The target is a sigma factor-like helix-turn-helix DNA-binding protein from Weissella confusa: MVEALSVLPDIERKVILLKYIQVLQWFAVSDRLHLSERRLQQIMHKALNDFGIAYSETLREKPQERL

The starting binder is an antibody Fv: VH: QVQLQETGGGLVQPGGSMKISCVTSGFTLSYNAASWVRQSPGKGLEWVAEIFFLIGETTTYYAPSVKGRFTVSRDDSQNMVYLQMNNLRAEDTGIYYCAQPEGGIDYMAYWGQGTTVTVSS VL: DIVLTQTPLTLPVSPGQRATISCRASQSLLDFGSDQLNWYQQKPGQPPKLLVHAASNLASGVPARFSGSGSGTDFTLTIHPVEPEDFATYYCQQGGGDTVTFGGGTKLEIK

A model of the two together, with the target as the first chain:
């Protein structure tokens, strides 16, 4: 996991680490990085795509598995 | 190919309500982020609202001109994004586009053809 | 809101020449080394089409005659050489703050 994060742009890696490893709330991430919460959503959306986490794994591809 | 199509526009009286829809087709990550942008001759392009659904969490954002009157939402079972518009005003008249990012691109890579909303007596 | 001011409002050029369109932001658009400024092309009766994102990155399928440059508050879209299909309206857009805003547009016209 650490090696997979190292290929991400610095800002994307920082957002993932602060939000999901250090488990900060979005307002705290926003304060820490001096970015709006809205901008953080954009960065996170791109980070999920860059990290290979597909939206369909959380939603669309799983309906097939429930059959 | 992501394809977007808006529906539900039409004529509505000031103070009225209208719900417009955006259906997506194609197998993309774009389903988890969407924006509404409108266009009028007097104001050009104007961002209206935005919705994200990322890792089980939904967040929404609105332009000041529509906040409190408009609500963006989604229905995953139908691949739909909605815009509920209440207390409509003449200045809300325009062509309403839905738009989505492409994976690896930050903003508005895909656009629908638009649906026209006319607020007039 | 961040105001984007585009100049000129109308730009007459001949095919084969260079077109330069300016966008000035009321605040810096730079965050973490990336300028949050995009460029779109729009032809009559069509939705906008993304040309450039993050100030200088061409979108997929956009010809190399388009280029974006600038940083902070001052940005430029350059078309060289201008082709007949490039006559359209061009918009800059920022999306890195609390809201999203567009410039007023620049209409590229045949001279």
């Amino acid at each position: 996991m650490v090696e997979a994060l190292s290929v991400l742009p610095d800002i994307e890696r920082k957002v993932i680490l602060l939000k999901y490893i250090q488990v900060l709330q979005w307002f705290a991430v926003s304060d820490r990085l001096h970015l709006s919460e809205r901008r953080l959503q954009q960065i996170m959306h791109k980070a999920l795509n860059d990290f290979g986490i597909a939206y369909s794994e959380t939603l669309r591809e799983k309906p097939q598995e429930r059959l | 190919q992501v394809q977007l199509q808006e529906t539900g526009g039409g004529l509505v009286q000031p103070g009225g309500s209208m719900k417009i829809s955006c259906v997506t087709s194609g197998f993309t990550l774009s389903y988890n982020a969407a924006s509404w942008v409108r266009q009028s001759p007097g104001k050009g392009l104007e961002w209206v609202a935005e919705i994200f659904f990322l890792i089980g969490e939904t967040t929404t954002y609105y332009a000041p001109s529509v906040k409190g009157r408009f609500t963006v939402s989604r229905d995953d079972s139908q691949n739909m994004v909605y815009l509920q518009m209440n207390n409509l005003r003449a200045e809300d008249t325009g062509i309403y586009y839905c738009a989505q990012p492409e994976g690896g691109i930050d903003y508005m890579a895909y656009w629908g053809q638009g649906t026209t909303v006319t607020v007039s007596s | 809101d961040i105001v984007l001011t585009q100049t000129p409002l109308t730009l007459p050029v001949s095919p084969g020449q260079r077109a330069t369109i300016s966008c000035r932001a009321s605040q810096s658009l730079l965050d973490f080394g990336s300028d949050q400024l995009n460029w779109y092309q729009q032809k009559p009766g069509q939705p906008p089409k993304l040309l450039v994102h993050a100030a200088s990155n061409l979108a997929s399928g956009v010809p190399a005659r388009f280029s974006g440059s600038g940083s902070g508050t001052d940005f430029t879209l350059t078309i060289h050489p201008v082709e007949p299909e490039d006559f359209a309206t061009y918009y800059c857009q920022q999306g890195g703050g609390d809201t999203v805003t567009f410039g007023g547009g620049t209409k590229l016209e045949i001279k």

The site is mostly helical, centring on target Ser36 through Asn49, with Ile11, Tyr20, Trp26 and Leu35 nearby. Binder residues are marked heavy or light, and unmarked residues are the target's. Numbering runs sequentially along each chain. All structures and outcomes are computed, with nothing measured in a lab. The baseline is the best design so far.

## Variant 1

Heavy Glu57 hydrogen-bonds to Trp26. What does heavy E57V do?

Result: The change is expected to reduce affinity. Valine makes no lasting contact and the binder shifts, possibly because the hydrogen bond is gone.

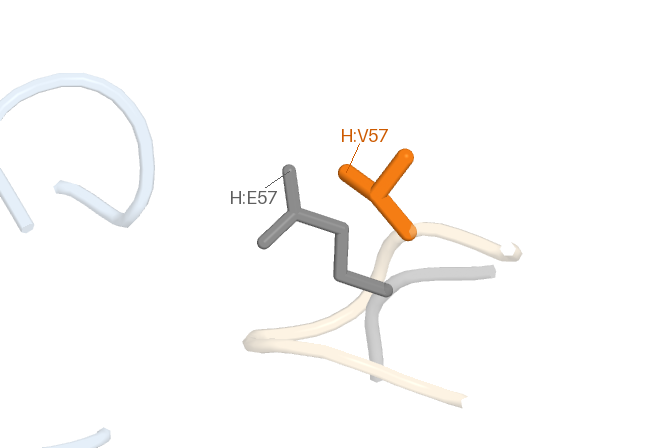
Heavy E57V, old binder overlaid on the new pose (old side chain gray, new orange; target residues, blue elsewhere, are too distant to draw). In every panel, a dashed line is a polar contact in that particular model; the description keeps to bonds found in a majority of the models.

## Variant 2

The light Gly95 backbone hydrogen-bonds to Arg38 and Gln42, while light Gly96 only grazes the target. How does light G95T/G96D fare?

Result: It is expected to enhance affinity and becomes the baseline. Light Thr95 keeps the Arg38 bond, the light Asp96 backbone bonds to Ser36, and heavy Asp106 gains a salt bridge to Arg38. Replacing two flexible glycines may steady the loop.

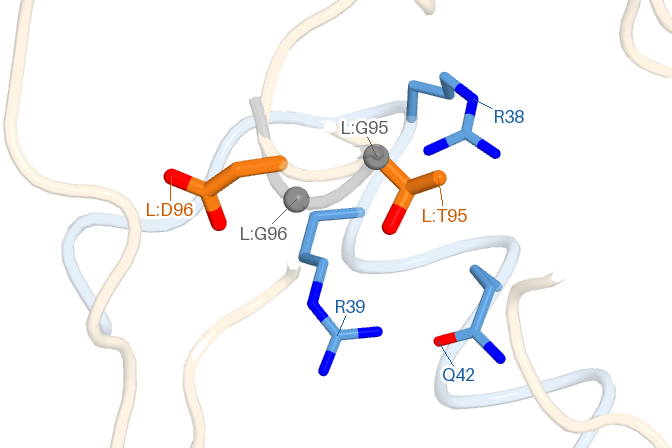
Light G95T/G96D beside Arg38, Arg39 and Gln42.

## Variant 3

Heavy Pro101 brushes His45, and the heavy Gly104 backbone bonds to Gln42. What follows from heavy P101I/G104E?

Result: Reduced affinity is expected. Heavy Ile101 finds no stable partner, and heavy Glu104 sits near target Asp50, where like charges may repel.

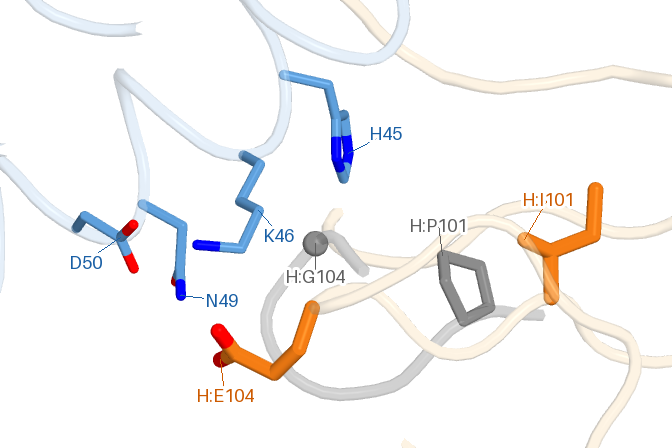
Heavy P101I/G104E with His45, Lys46, Asn49 and Asp50.

## Variant 4

Heavy Asn32 grazes His45, heavy Leu54 rests against Gln41, Met44, His45 and Leu48, and heavy Asp106 pairs with Arg38. What about heavy N32T/L54W/D106E?

Result: The trio is expected to reduce affinity. Heavy Trp54 reaches Tyr20, heavy Glu106 switches to Arg39, and heavy Ile55 loses Tyr20 and Leu48. The bulky tryptophan may displace its neighbour as the binder shifts.

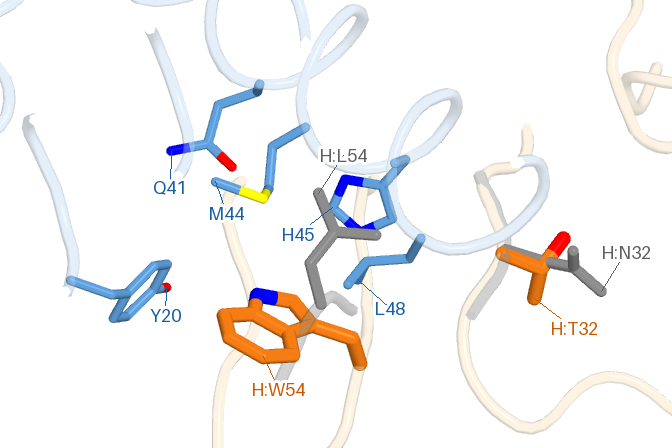
Heavy N32T/L54W with Tyr20, Met44, His45 and Leu48.

## Variant 5

Heavy Tyr31 touches Leu48 and bonds through its backbone to His45, both also contacts of heavy Leu54. How does heavy Y31F/L54S compare?

Result: Affinity is expected to fall. Heavy Phe31 keeps the backbone bond, but heavy Ser54 scarcely reaches Leu48. Lost hydrophobic packing is a likely cause.

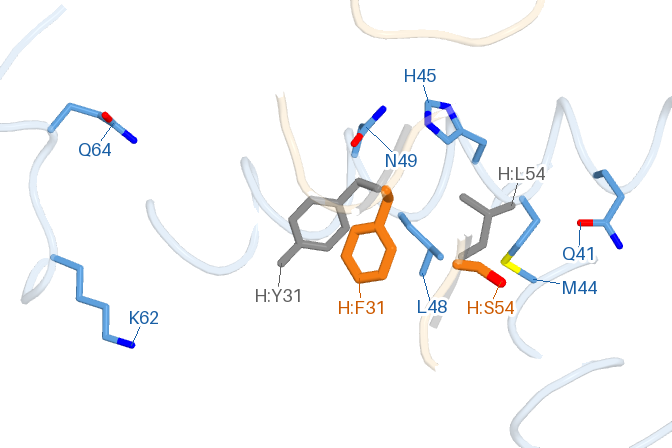
Heavy Y31F/L54S with Gln41, Met44, His45 and Leu48.

## Variant 6

Heavy Thr59 hydrogen-bonds to Gln41, and light Asp31 lies against Leu35. What does heavy T59S/light D31E do?

Result: Expected affinity is about unchanged, so the baseline stays. Heavy Ser59 preserves the bond, and light Glu31 adds a salt bridge to Arg39, perhaps offset by light Asp96 releasing Ser36.

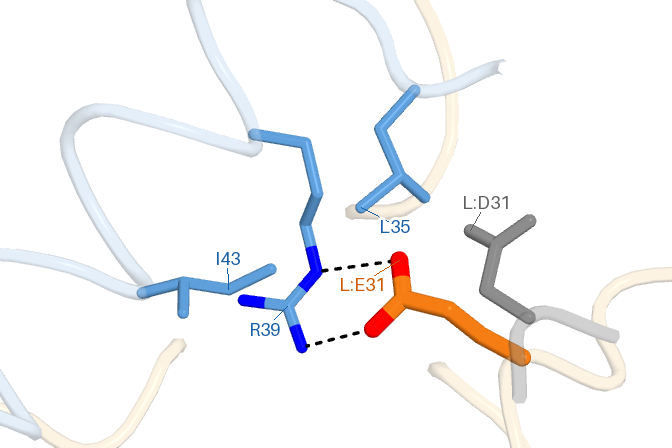
Light D31E with Leu35, Arg39 and Ile43.

## Variant 7

Heavy Glu50 forms a salt bridge with Arg38, while the heavy Gly104 and light Gly97 backbones bond to Gln42 and Ser36, respectively. What of heavy E50S/G104H with light G97Y?

Result: This is expected to reduce affinity greatly. No reliable arrangement emerges, so lost charge pairing and crowding are only possible explanations.

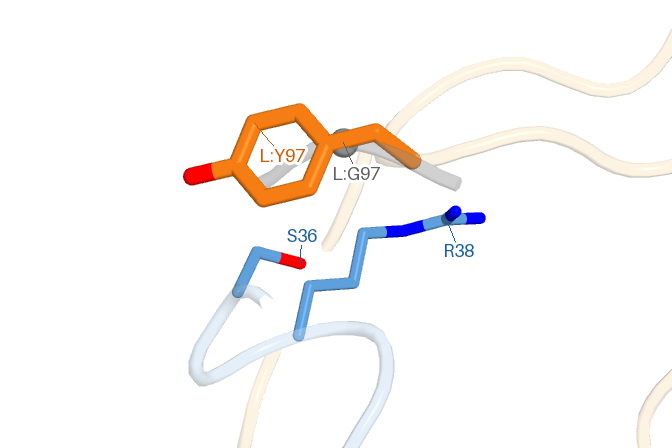
Light G97Y with Ser36 and Arg38.

## Variant 8

Light Asp98 hydrogen-bonds to the backbone of Glu37 and Arg38. Does light D98G matter?

Result: Predicted affinity holds roughly level, and the change is not kept. The binder shifts, light Asp96 trades Ser36 for Arg39, and light Gly97 bonds to Arg38, which may compensate.

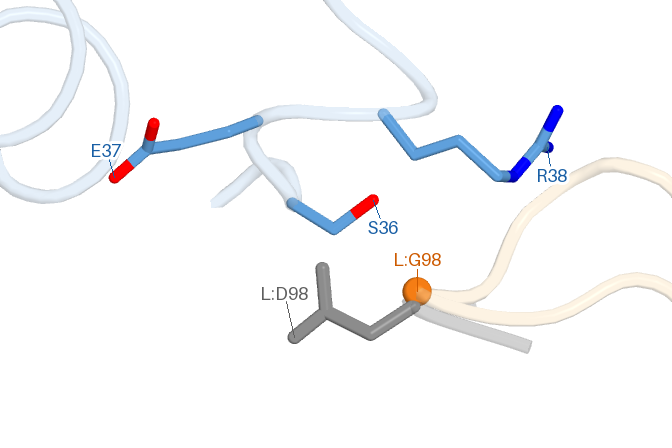
Light D98G with Ser36, Glu37 and Arg38.

## Variant 9

Heavy Tyr31 contacts His45 and Leu48, heavy Asp106 contacts Arg38 and Gln42, and light Phe32 covers Ile11, Leu33 and Leu35. How does heavy Y31N/D106G with light F32Y fare?

Result: Enhanced affinity is expected, and all three changes carry forward. Light Tyr32 keeps the packing and hydrogen-bonds to the Leu33 backbone, while light Gly97 gains a bond to Arg38. These gains may outweigh the contacts lost at both heavy positions.

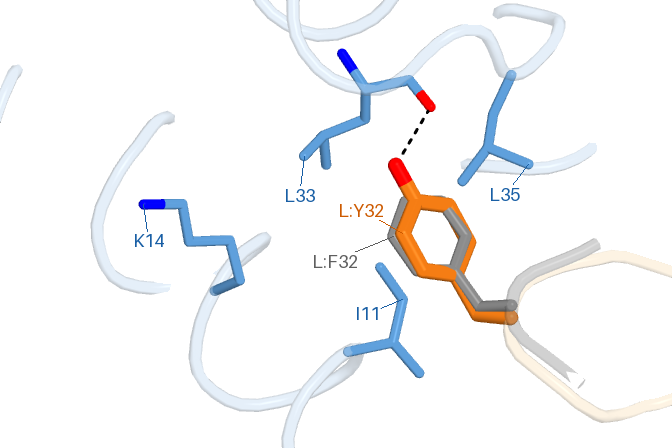
Light F32Y with Ile11, Lys14, Leu33 and Leu35.

## Variant 10

Heavy Glu57 now only skims Lys19, Tyr20 and Trp26, as light Asp98 does Ser36 through Arg38. What happens with heavy E57F/light D98Y?

Result: A large reduction in affinity is expected. The binder cannot be placed confidently; the two rings may fit poorly, but no contacts establish why.

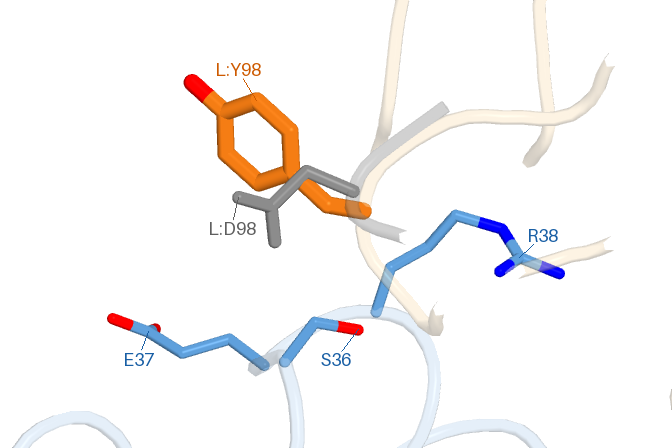
Light D98Y overlaid on the earlier pose, with Ser36, Glu37 and Arg38.

## Variant 11

Light Asp31 touches Leu35 and pairs with Arg39, light Asp98 brushes Ser36 through Arg38, and light Val100 leans on Arg38. What does light D31S/D98N/V100P do?

Result: It is expected to reduce affinity sharply. Light Asn98 gains bonds to the target backbone and light Pro100 retains Arg38, but light Ser31 offers Arg39 only a hydrogen bond. The missing salt bridge and lost heavy-chain packing at Gln41 and Gln42 may be responsible.

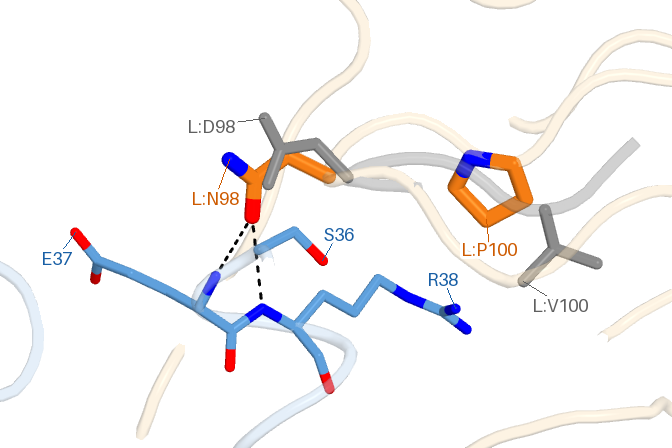
Light D98N/V100P with Ser36, Glu37 and Arg38.

## Variant 12

Heavy Phe52 lies across Gln41 and Gln42. How does heavy F52S compare?

Result: This change alone is expected to reduce affinity greatly. Serine hydrogen-bonds to Gln41 and His45, while heavy Thr59 loses its packing against Gln41. Polar bonds apparently cannot replace the ring's broad surface.

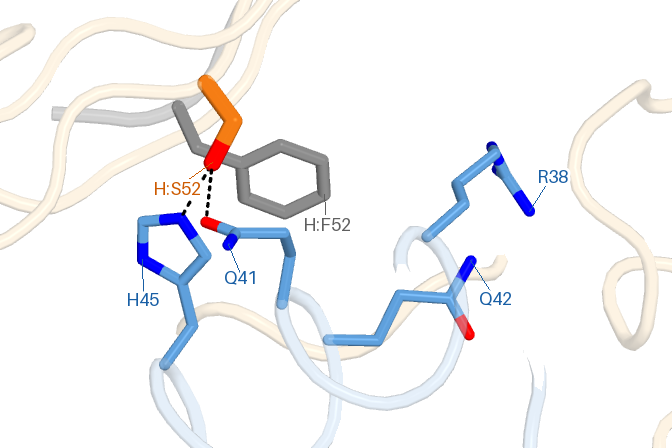
Heavy F52S with Arg38, Gln41, Gln42 and His45.

## Variant 13

Heavy Phe52 covers the two glutamines, and heavy Ile55 meets Tyr20 and Leu48. What about heavy F52L/I55M?

Result: Expected affinity drops steeply. Heavy Met55 keeps both partners, but heavy Leu52 exchanges Gln42 for His45, and three other heavy residues lose packing against Gln41. Hydrophobicity without the matching shape seems insufficient.

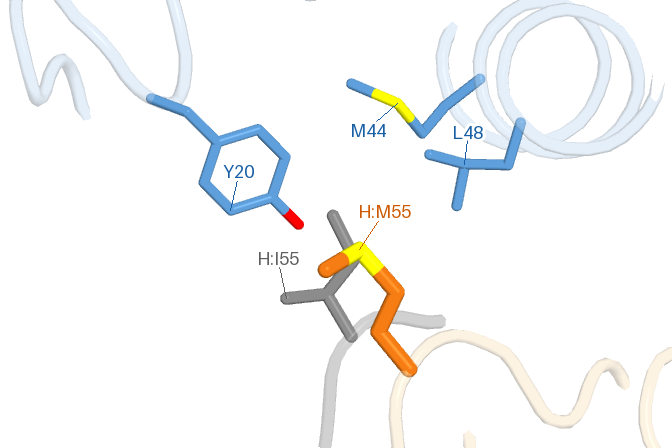
Heavy I55M with Tyr20, Met44 and Leu48.

## Variant 14

With heavy Phe52 on Gln41 and Gln42, and heavy Glu57 skimming Lys19, Tyr20 and Trp26, what does heavy F52Y/E57W do?

Result: The pair is expected to reduce affinity greatly. Heavy Tyr52 contacts Gln42 and His45, heavy Trp57 reaches Met44, and heavy Ile55 loses Tyr20. Added bulk at either position may disturb the fit.

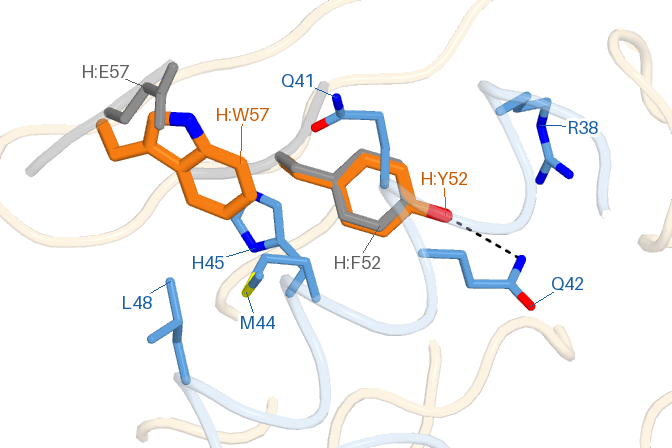
Heavy F52Y/E57W, old binder overlaid on the new pose, with Gln41, Gln42, Met44 and His45.

## Variant 15

Heavy Asn32 now rests against His45. What follows from heavy N32S?

Result: The change is expected to enhance affinity and joins the baseline. The smaller serine hardly reaches His45, and the contacts do not explain the gain.

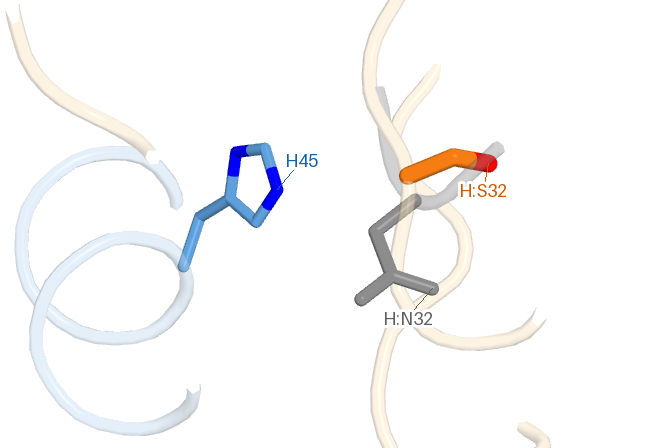
Heavy N32S beside His45.

## Variant 16

The light Asp96 backbone bonds to Ser36, and that of light Gly97 to Ser36 and Arg38. How does light D96N/G97N fare?

Result: Little difference in affinity is expected, and the baseline stands. Both Ser36 bonds disappear, but new ones from light Thr95 to Gln42 and light Asp98 to Ser36 may balance them.

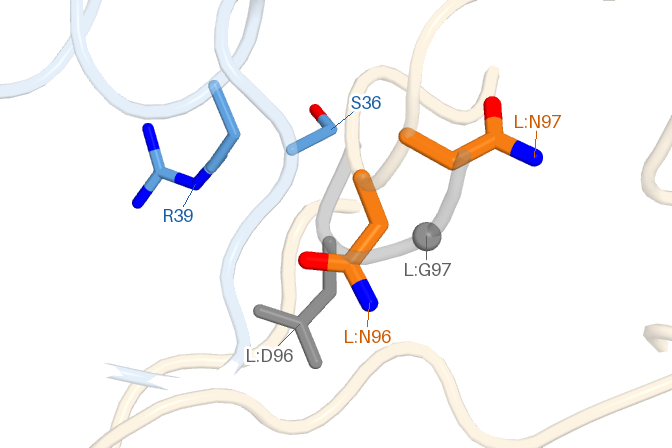
Light D96N/G97N with Ser36 and Arg39.

## Variant 17

Heavy Gly104 grazes Gln42, His45 and Lys46, while light Gly97 bonds to Ser36 and Arg38. What does heavy G104E/light G97S do?

Result: Much lower affinity is expected. Heavy Glu104 meets Lys46, but light Ser97 lacks both backbone bonds and heavy Phe52 leaves Gln42. Either glycine may permit a loop shape that its replacement here disfavors.

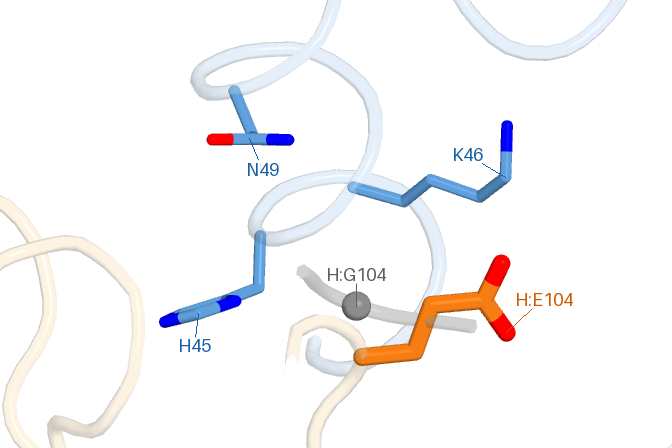
Heavy G104E with His45, Lys46 and Asn49.

## Variant 18

Heavy Leu54 nestles among Gln41, Met44, His45 and Leu48, and heavy Gly104 skims Gln42, His45 and Lys46. What about heavy L54S/G104D?

Result: It is expected to reduce affinity severely. Heavy Asp104 touches Lys46, but heavy Ser54 holds no contact, and heavy Ile55 loses Tyr20 and Leu48. Uncovering this hydrophobic patch probably contributes.

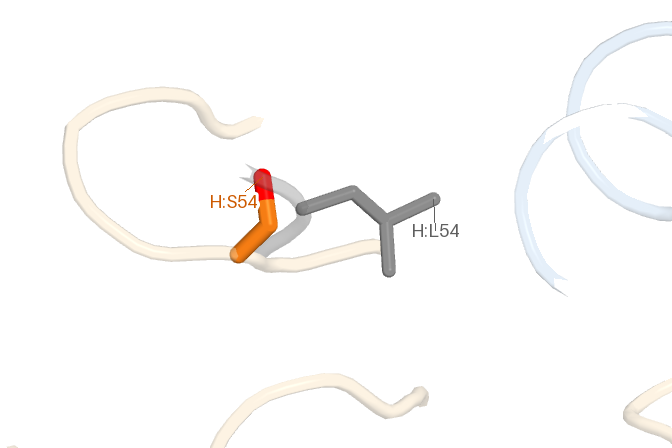
Heavy L54S, old binder overlaid on the new pose, with no target residue near enough to draw.

## What the target wants

The best design combines heavy Y31N/N32S/D106G with light F32Y/G95T/G96D, and its predicted affinity is far above that of the start: VH: QVQLQETGGGLVQPGGSMKISCVTSGFTLSNSAASWVRQSPGKGLEWVAEIFFLIGETTTYYAPSVKGRFTVSRDDSQNMVYLQMNNLRAEDTGIYYCAQPEGGIGYMAYWGQGTTVTVSS VL: DIVLTQTPLTLPVSPGQRATISCRASQSLLDYGSDQLNWYQQKPGQPPKLLVHAASNLASGVPARFSGSGSGTDFTLTIHPVEPEDFATYYCQQTDGDTVTFGGGTKLEIK

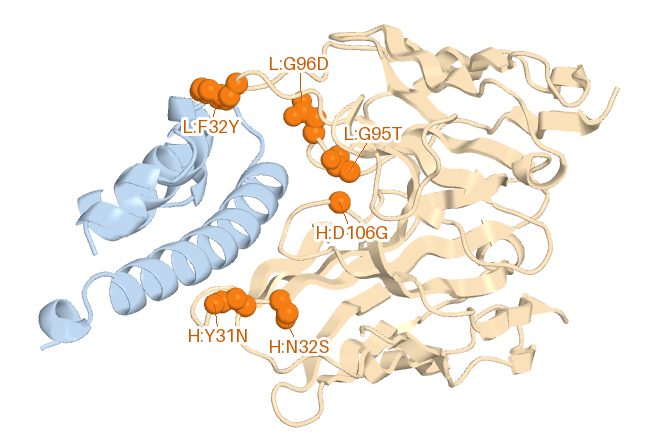
The final complex, target pale blue and binder pale orange, with side chains that differ from the start as orange spheres.

The predictions favor a closely fitted hydrophobic heavy CDR-H2 loop: heavy Phe52 across Gln41 and Gln42, heavy Leu54 against Met44, His45 and Leu48, and heavy Ile55 on Tyr20 and Leu48. They also favor a small serine at heavy 32.

Around the target's arginines, the preferred design is polar. Heavy Glu50 pairs with Arg38, light Gln36 bonds to Arg39, and the backbone of light 95 to 97 bonds to Ser36 and Arg38. Light Tyr32 supplies a ring for Ile11, Leu33 and Leu35, plus a hydrogen bond.

The predictions disfavor replacing heavy Phe52, most clearly with serine, and putting valine at heavy 57. Aromatics at heavy 57, serine or tryptophan at heavy 54, and acidic or bulky residues at heavy 104 also look unfavorable, although each appears only alongside other changes.